User: The target is fluorescence recovery protein from Betaproteobacteria, and the binder is a nanobody.

Target: MQTNELTRNLNWSSAEKKIARAAFDAALERERAAARREVERILLSSPDSAEIWHVRDYLNEKAREIDTKYDYRYSVLIDVFALLVAQGWLTLDELMGLHSEKLGLIQAASAYWGKRDA

Starting nanobody: DVQLVESGGGLVQAGGSLRLSCAASGFTISDNDMYWGRQAPGKGREWVSGIFTVGGSIAYASSVKGRFTISRDNAKNTLYLQMNNLKPEDTALYYCVKIVFSRNLEKLRLSITGYWGQGTQVTVSS

This is the structural model for those sequences.
Amino acid sequence: MQTNELTRNLNWSSAEKKIARAAFDAALERERAAARREVERILLSSPDSAEIWHVRDYLNEKAREIDTKYDYRYSVLIDVFALLVAQGWLTLDELMGLHSEKLGLIQAASAYWGKRDA
Amino acid sequence: DVQLVESGGGLVQAGGSLRLSCAASGFTISDNDMYWGRQAPGKGREWVSGIFTVGGSIAYASSVKGRFTISRDNAKNTLYLQMNNLKPEDTALYYCVKIVFSRNLEKLRLSITGYWGQGTQVTVSS
Repeated sequence: MQTNELTRNLNWSSAEKKIARAAFDAALERERAAARREVERILLSSPDSAEIWHVRDYLNEKAREIDTKYDYRYSVLIDVFALLVAQGWLTLDELMGLHSEKLGLIQAASAYWGKRDA
Repeated sequence: DVQLVESGGGLVQAGGSLRLSCAASGFTISDNDMYWGRQAPGKGREWVSGIFTVGGSIAYASSVKGRFTISRDNAKNTLYLQMNNLKPEDTALYYCVKIVFSRNLEKLRLSITGYWGQGTQVTVSS
């Protein structure tokens, strides 16, 4: 029986690094834009001035999540992209051009992130 | 004890076909994400084709799409790779992989590991 880390020591070519950066930046912008829209929704859904504290709490939690997820180190990018695909911030089509091993791993890991515990 | 035993390799002329088998024991193939990889002499590992449990999705490397077909037989607990229109550049040691995931939801971290066997040699002569 043999177990090994499948993502350690993957090589990223210059072309792949360009694809990864574009995908990473696009997903981050989408998530930030969605956060802005959620703030607008919160404020418009209630006349209560105290909703500003709801917005503060939402943004603090969103900022913590973003800081945790968006880690641009090549050793962890497979996991980063898998989570972003599972959450809908990124599509596999946007990663086309990555080496097939990376795409296969991202697809499998994304499906795993979406699994419900029974 | 997880075991994967690849077979079906051999010497074949360009344009020919082979069917690789991966007999699994210690786990159920239909419950797990599986893929075929290959390694040519002096080259890195190349992912060839995968079959995934969620959505039943199948993926192929662009270099083999349209020529190779991944499949499984759940009754025999066996993964297959049908290779058609073989080319000299397909020459490699072929191995199947069982992907293993674990996650930490609090830390948003994932560990991706795998099991594989010794592989089966495919040699395509021009």

Where do they meet?

Reply: The site spans the target's N-terminal strand and helical surfaces around T68–L83 and S100–W113. Numbering is sequential along each chain, without antibody conventions. All structures and binding outcomes here are computed, not measured. Each variant is compared with the reference, the best design so far.

User: In the binder's CDR3, F101 rests on target A108, A109 and Y112, and L110 on target D79, A109, Y112 and W113. What does F101L/L110E do?

Reply: It is predicted to impair binding severely, and no reliable complex emerges. Glutamate probably suits neither the aromatic surface nor the acidic target D79, though losing the ring at 101 may also matter.

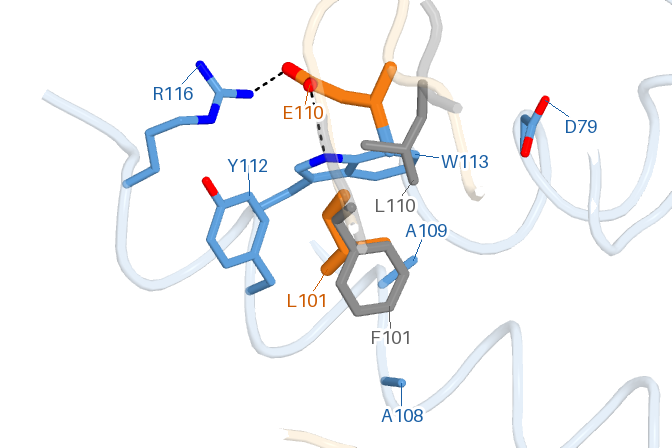
F101L/L110E near target D79, A109 and Y112, with old side chains gray, new ones orange and target residues blue. Each close-up shows one of several predicted models, with close polar atoms joined by dashes; only those that persist from model to model count as bonds in the text.

User: And R109L/G114Y/Y115N? In CDR3, R109 grazes target D79 and W113, G114 skims target Q2 and T3, and Y115 lies against target M1.

Reply: This is a far poorer predicted binder. Its placement is too uncertain to explain why.

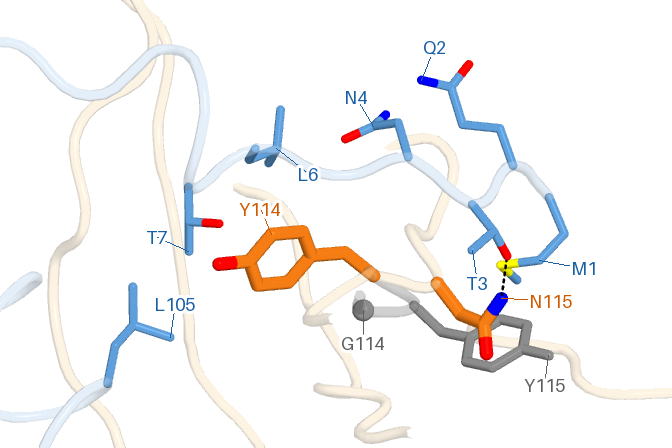
G114Y/Y115N near target M1, Q2 and T3.

User: What about Y35H/R103K? CDR1's Y35 touches target L6. CDR3's R103 lies along target Y112 and W113, hydrogen-bonds to the nearby backbone and pairs with target D117.

Reply: Predicted binding suffers badly, with no dependable pose. Polar histidine may be a poor partner for leucine, but either substitution could be responsible.

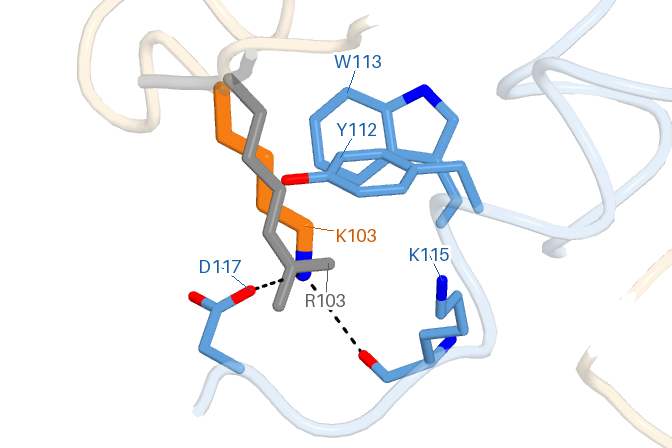
R103K near target Y112, W113 and D117.

User: Binder Y35 and CDR3's I112 both contact target L6. How does Y35A/I112F fare?

Reply: It is a poorer predicted binder. A35 makes no lasting contact, while F112 sits against target N4, T7, I78, L105 and A109 and bonds to N4 through its backbone. Those gains apparently cannot make up for uncovering target L6.

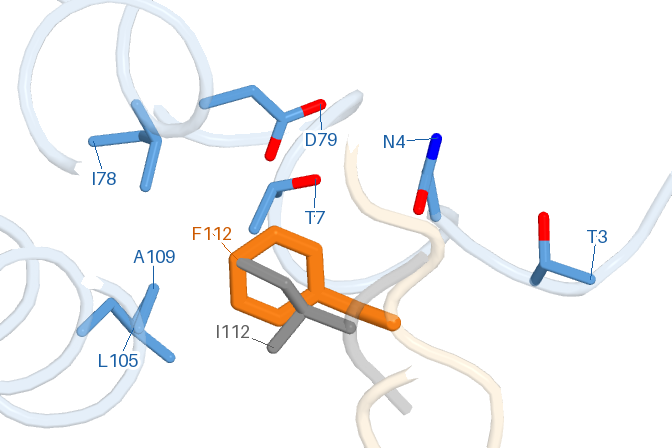
I112F near target N4, I78 and L105.

User: Suppose we make L108G/G114S. CDR3's L108 nestles against target T68, K69 and L83, while G114 skims the target's N-terminus.

Reply: The pair is predicted to impair binding greatly, leaving no trustworthy complex. Glycine removes a hydrophobic side chain and may loosen the loop, although serine could contribute too.

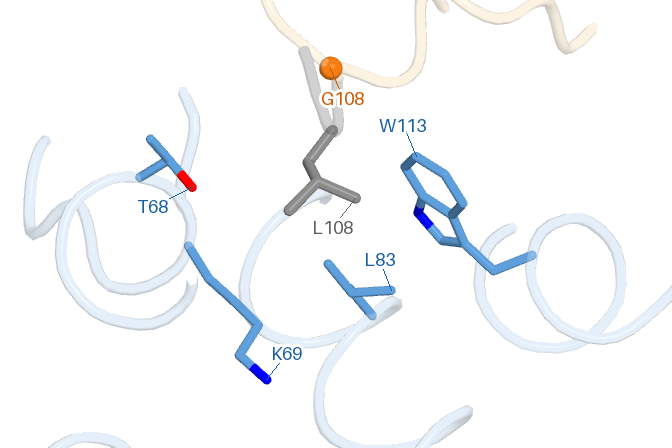
L108G near target T68, K69 and L83.

User: What happens with S57P/R103H? CDR2's S57 brushes target Q107, and binder R103 engages target Y112, W113, K115 and D117.

Reply: Predicted binding is about unchanged, so the reference stays. P57 has no stable contact. H103 hydrogen-bonds to target Y112 and rests on Y112, W113 and R116, suggesting that the salt bridge to target D117 is dispensable.

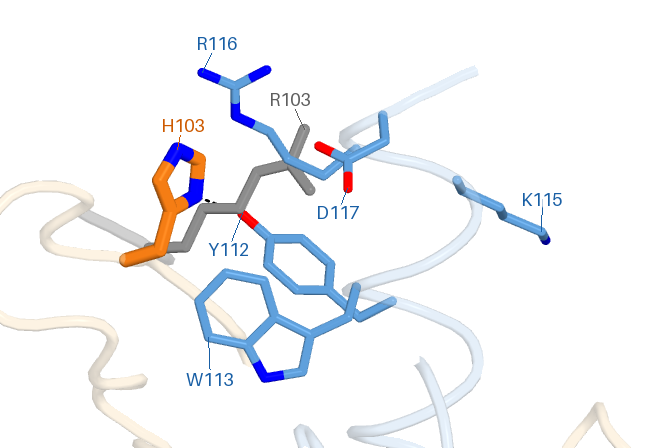
R103H near target Y112, W113 and R116.

User: How about T113Q/G114N? CDR3's T113 lightly touches target N4 and L6, and G114 target Q2 and T3.

Reply: These substitutions are predicted to impair binding. N114 hydrogen-bonds to the backbone of target N4, but Q113 only grazes target T3. Binder R103 loses its bond to target Y112 and binder R109 approaches the like-charged target R73, which may offset the gains.

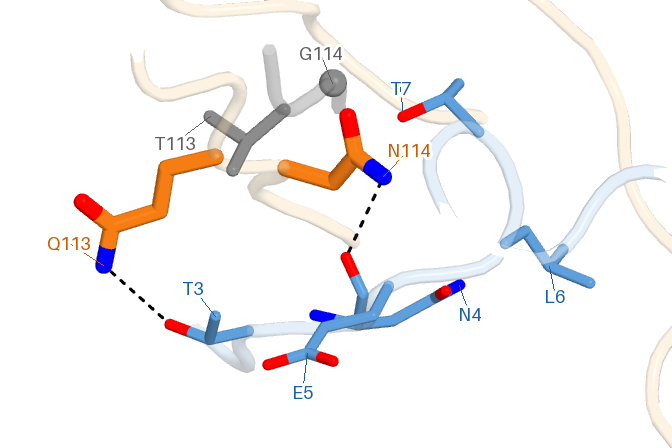
T113Q/G114N near target T3 and N4.

User: Consider F52Y/F101Y/L110V. CDR2's F52 sits on target G104, binder F101 on target A108, A109 and Y112, and binder L110 on target D79, A109, Y112 and W113.

Reply: This is a better predicted binder and becomes the reference. Y52 also reaches target A108, Y101 keeps the earlier contacts, and V110 still meets target D79, Y112 and W113. Binder R109 pairs with target D71. Small helix residues plausibly leave room for flat rings, but no single substitution can be credited.

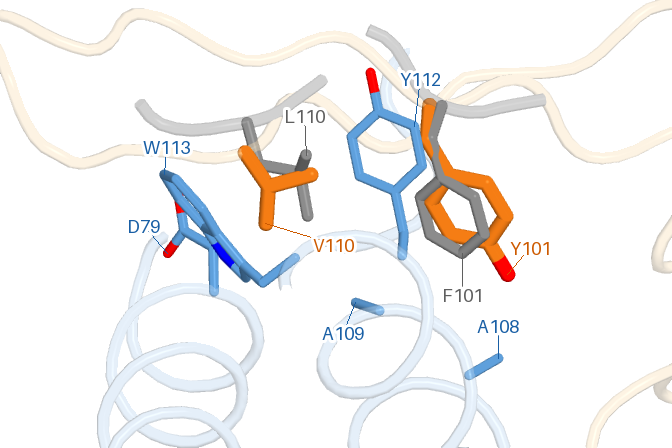
F101Y/L110V near target D79, A108 and Y112.

User: From there, what does S102I/E106K/G114F do? These CDR3 residues only graze the target: S102 at Y112, E106 at T68 and G114 along the N-terminus.

Reply: The result is a much poorer predicted binder with no settled pose. Phenylalanine might crowd the target's strand, but the cause is unresolved.

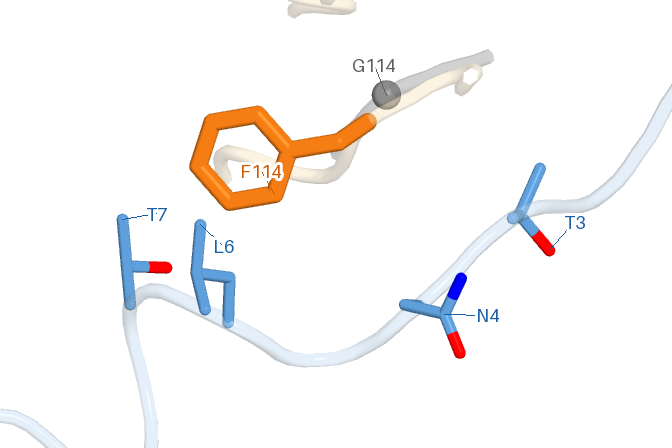
G114F near target T3, N4 and L6.

User: And Y101W/R109S? Binder Y101 covers target A108, A109 and Y112, while R109 bonds to target T68's backbone and pairs with D71.

Reply: It is predicted to impair binding sharply. The nanobody shifts and loses contacts with target L6. W101 keeps its partners, but S109 merely brushes target D79 and W113, so the missing arginine is the likelier cause.

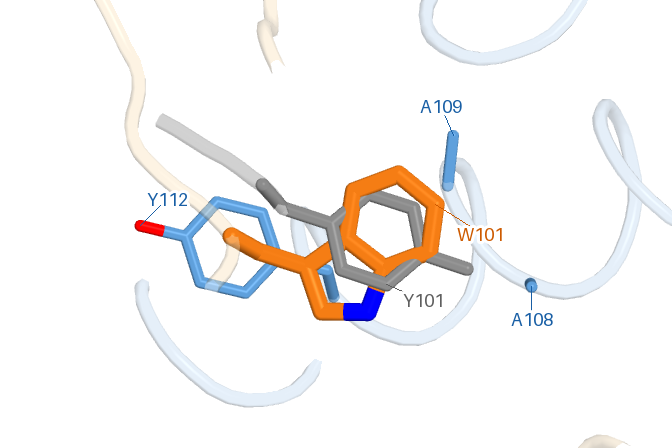
Y101W near target A108, A109 and Y112.

User: What about T53I/R109K? CDR2's T53 skims target K115, and binder R109 holds target T68 and D71.

Reply: This too is a far poorer predicted binder. I53 has no consistent contact. K109 keeps the salt bridge but loses the bond to target T68 and lies near target R73. Charge alone may not replace arginine's branched hydrogen-bonding group, though I53 could share the blame.

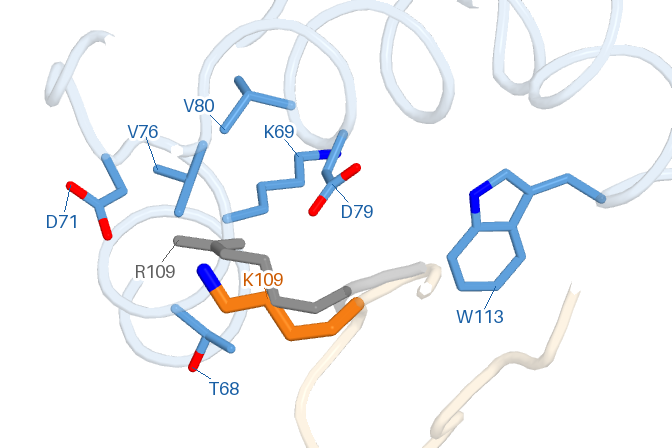
R109K near target T68 and D71.

User: How does R109H/V110H compare? Binder R109 engages target T68 and D71, and V110 touches target D79, Y112 and W113.

Reply: Predicted binding falls steeply. H109 disengages, while H110 lies against target L83 and W113. The histidines probably replace neither the salt bridge nor valine's compact fit.

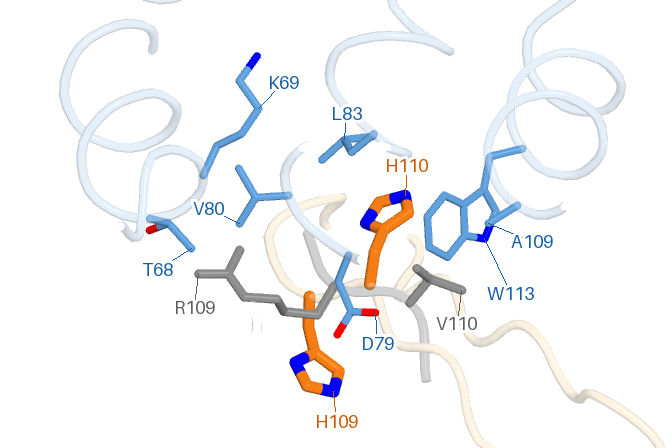
R109H/V110H near target D79, L83 and W113.

User: Take S57Q/G114P, where binder S57 brushes target Q107 and G114 runs beside the target's N-terminus.

Reply: It is predicted to impair binding heavily, and no credible complex forms. Proline is rigid and lacks a backbone NH, which could hinder pairing with the target's strand.

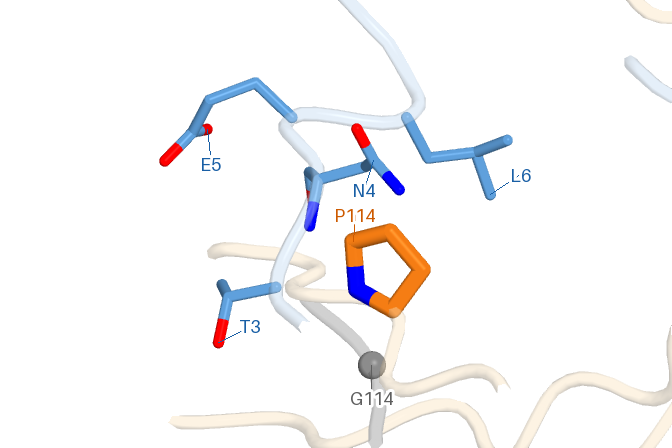
G114P near target N4, E5 and L6.

User: What about R103D/R109E/G114L? Binder R103 rests on target Y112 and W113, R109 holds target T68 and D71, and G114 skims the target's strand.

Reply: That makes a much poorer predicted binder, in a shifted pose. D103 pairs with target R116 and L114 bonds to target E5's backbone, but E109 only grazes target W113. Repulsion from target D71 and D79 is a plausible cause.

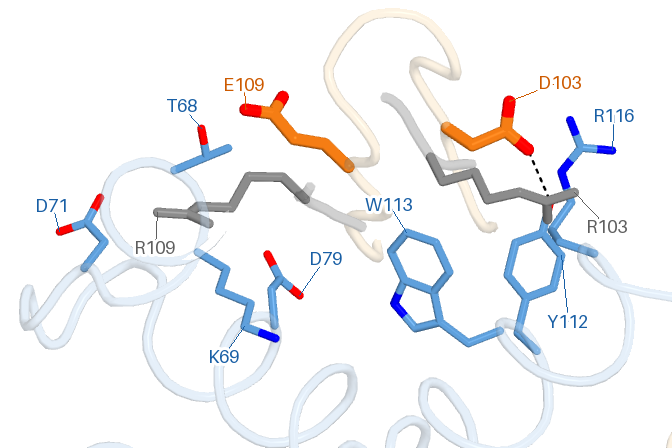
R103D/R109E near target D71, D79 and R116.

User: And Y35F/R103K, with binder Y35 on target L6 and R103 on target Y112 and W113?

Reply: The pair is predicted to improve binding and becomes the reference. F35 keeps target L6. K103 retains its aromatic partners, bonds to the backbone of target W113 and K115, and pairs with target D117. This suggests histidine was the problem in Y35H/R103K and that target L6 prefers a nonpolar ring, although the backgrounds differ.

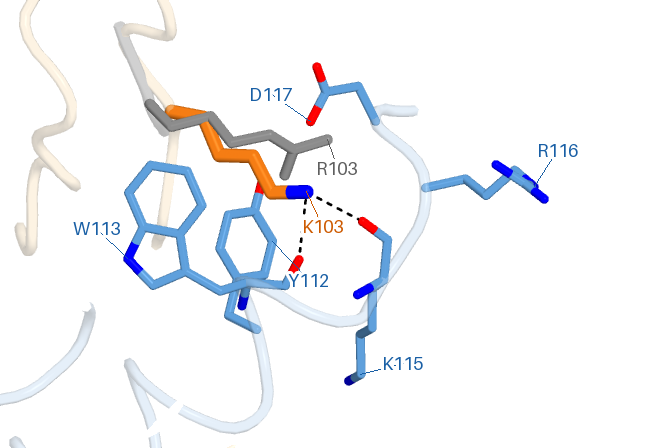
R103K near target W113, K115 and D117.

User: What does V100Y/S102G do? In CDR3, V100 has no regular target contact and S102 grazes target Y112.

Reply: Predicted binding is essentially level, and the reference stands. Y100 stays clear of the target and G102 still grazes target Y112, so these side chains probably contribute little.

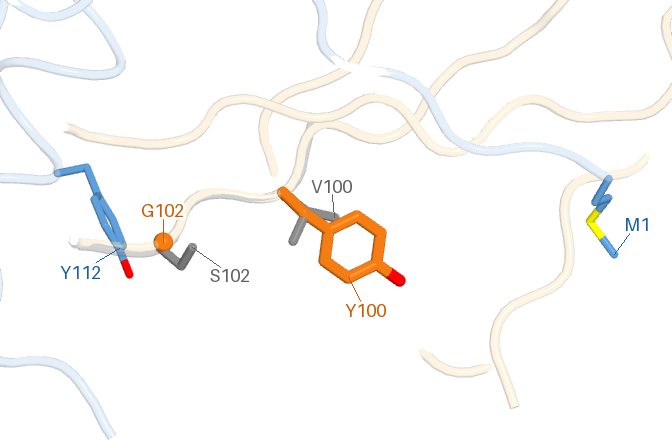
V100Y/S102G with target M1 and Y112.

User: How about K107R/T113I? CDR3's K107 brushes target T68, and T113 now lies against target M1 and E5.

Reply: It is a better predicted binder, and both substitutions carry forward. R107 still just brushes target T68, while I113 rests on target N4 and E5. Binder G114 pairs with target N4 backbone to backbone, though bonds to target E5 are lost. Isoleucine's preference for strands may help, but its effect is not isolated.

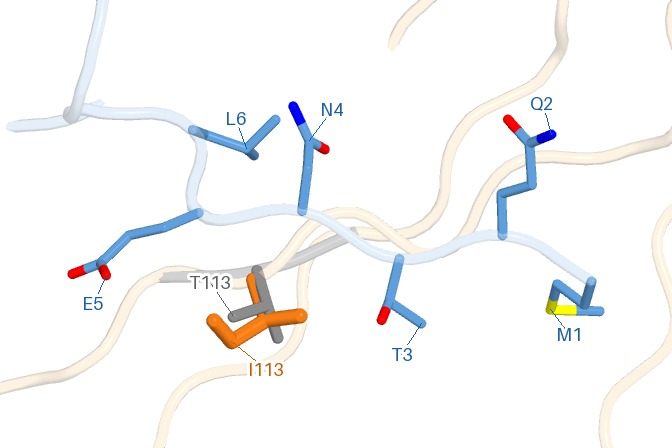
T113I near target N4 and E5.

User: And Y52W/L108T? Binder Y52 covers target G104 and A108, and L108 contacts target T68, K69 and L83.

Reply: This variant is predicted to impair binding. W52 keeps both partners, but T108 only skims target T68, D79 and W113. Threonine is probably too short and polar to replace leucine.

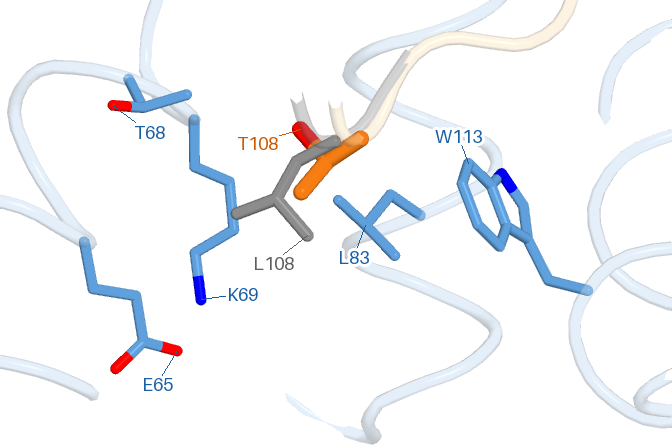
L108T near target T68, K69 and L83.

User: Which design is best overall?

Reply: The reference carrying Y35F/F52Y/F101Y/R103K/K107R/L110V/T113I is a far better predicted binder than the start, with a confidently modelled interface.

Its sequence: DVQLVESGGGLVQAGGSLRLSCAASGFTISDNDMFWGRQAPGKGREWVSGIYTVGGSIAYASSVKGRFTISRDNAKNTLYLQMNNLKPEDTALYYCVKIVYSKNLERLRVSIIGYWGQGTQVTVSS

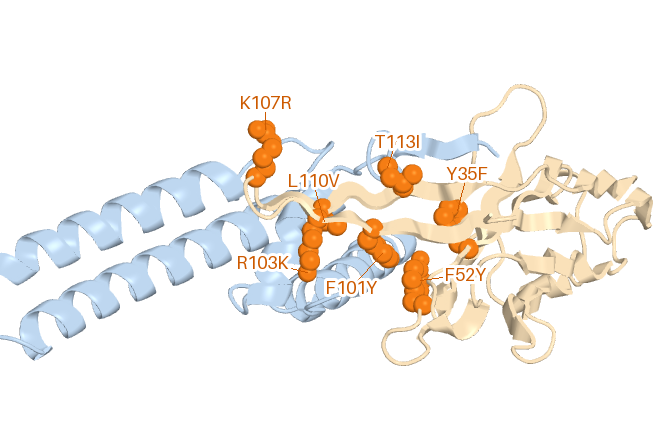
The final complex, with the target pale blue, the binder pale orange and side chains that differ from the start as orange spheres.

User: What does this target want from a binder?

Reply: The predictions favor hydrophobic cover for target L6 from binder F35, I99 and I112, and aromatic rings at binder 52 and 101 over the helix bearing target A108. They favor leucine at binder 108 against target L83, and a compact nonpolar residue at 110 beside target W113. Binder 103 accepts lysine, arginine or histidine against target Y112 and W113.

Arginine is favored at binder 109, reaching target T68, D71 and D79, as is I113 followed by G114 along the target's N-terminal strand. Every variant replacing R109 or G114 is a poorer predicted binder, though always with other substitutions present. The predictions also argue against acidic side chains near target D79, and small or polar ones at binder 35 and 108.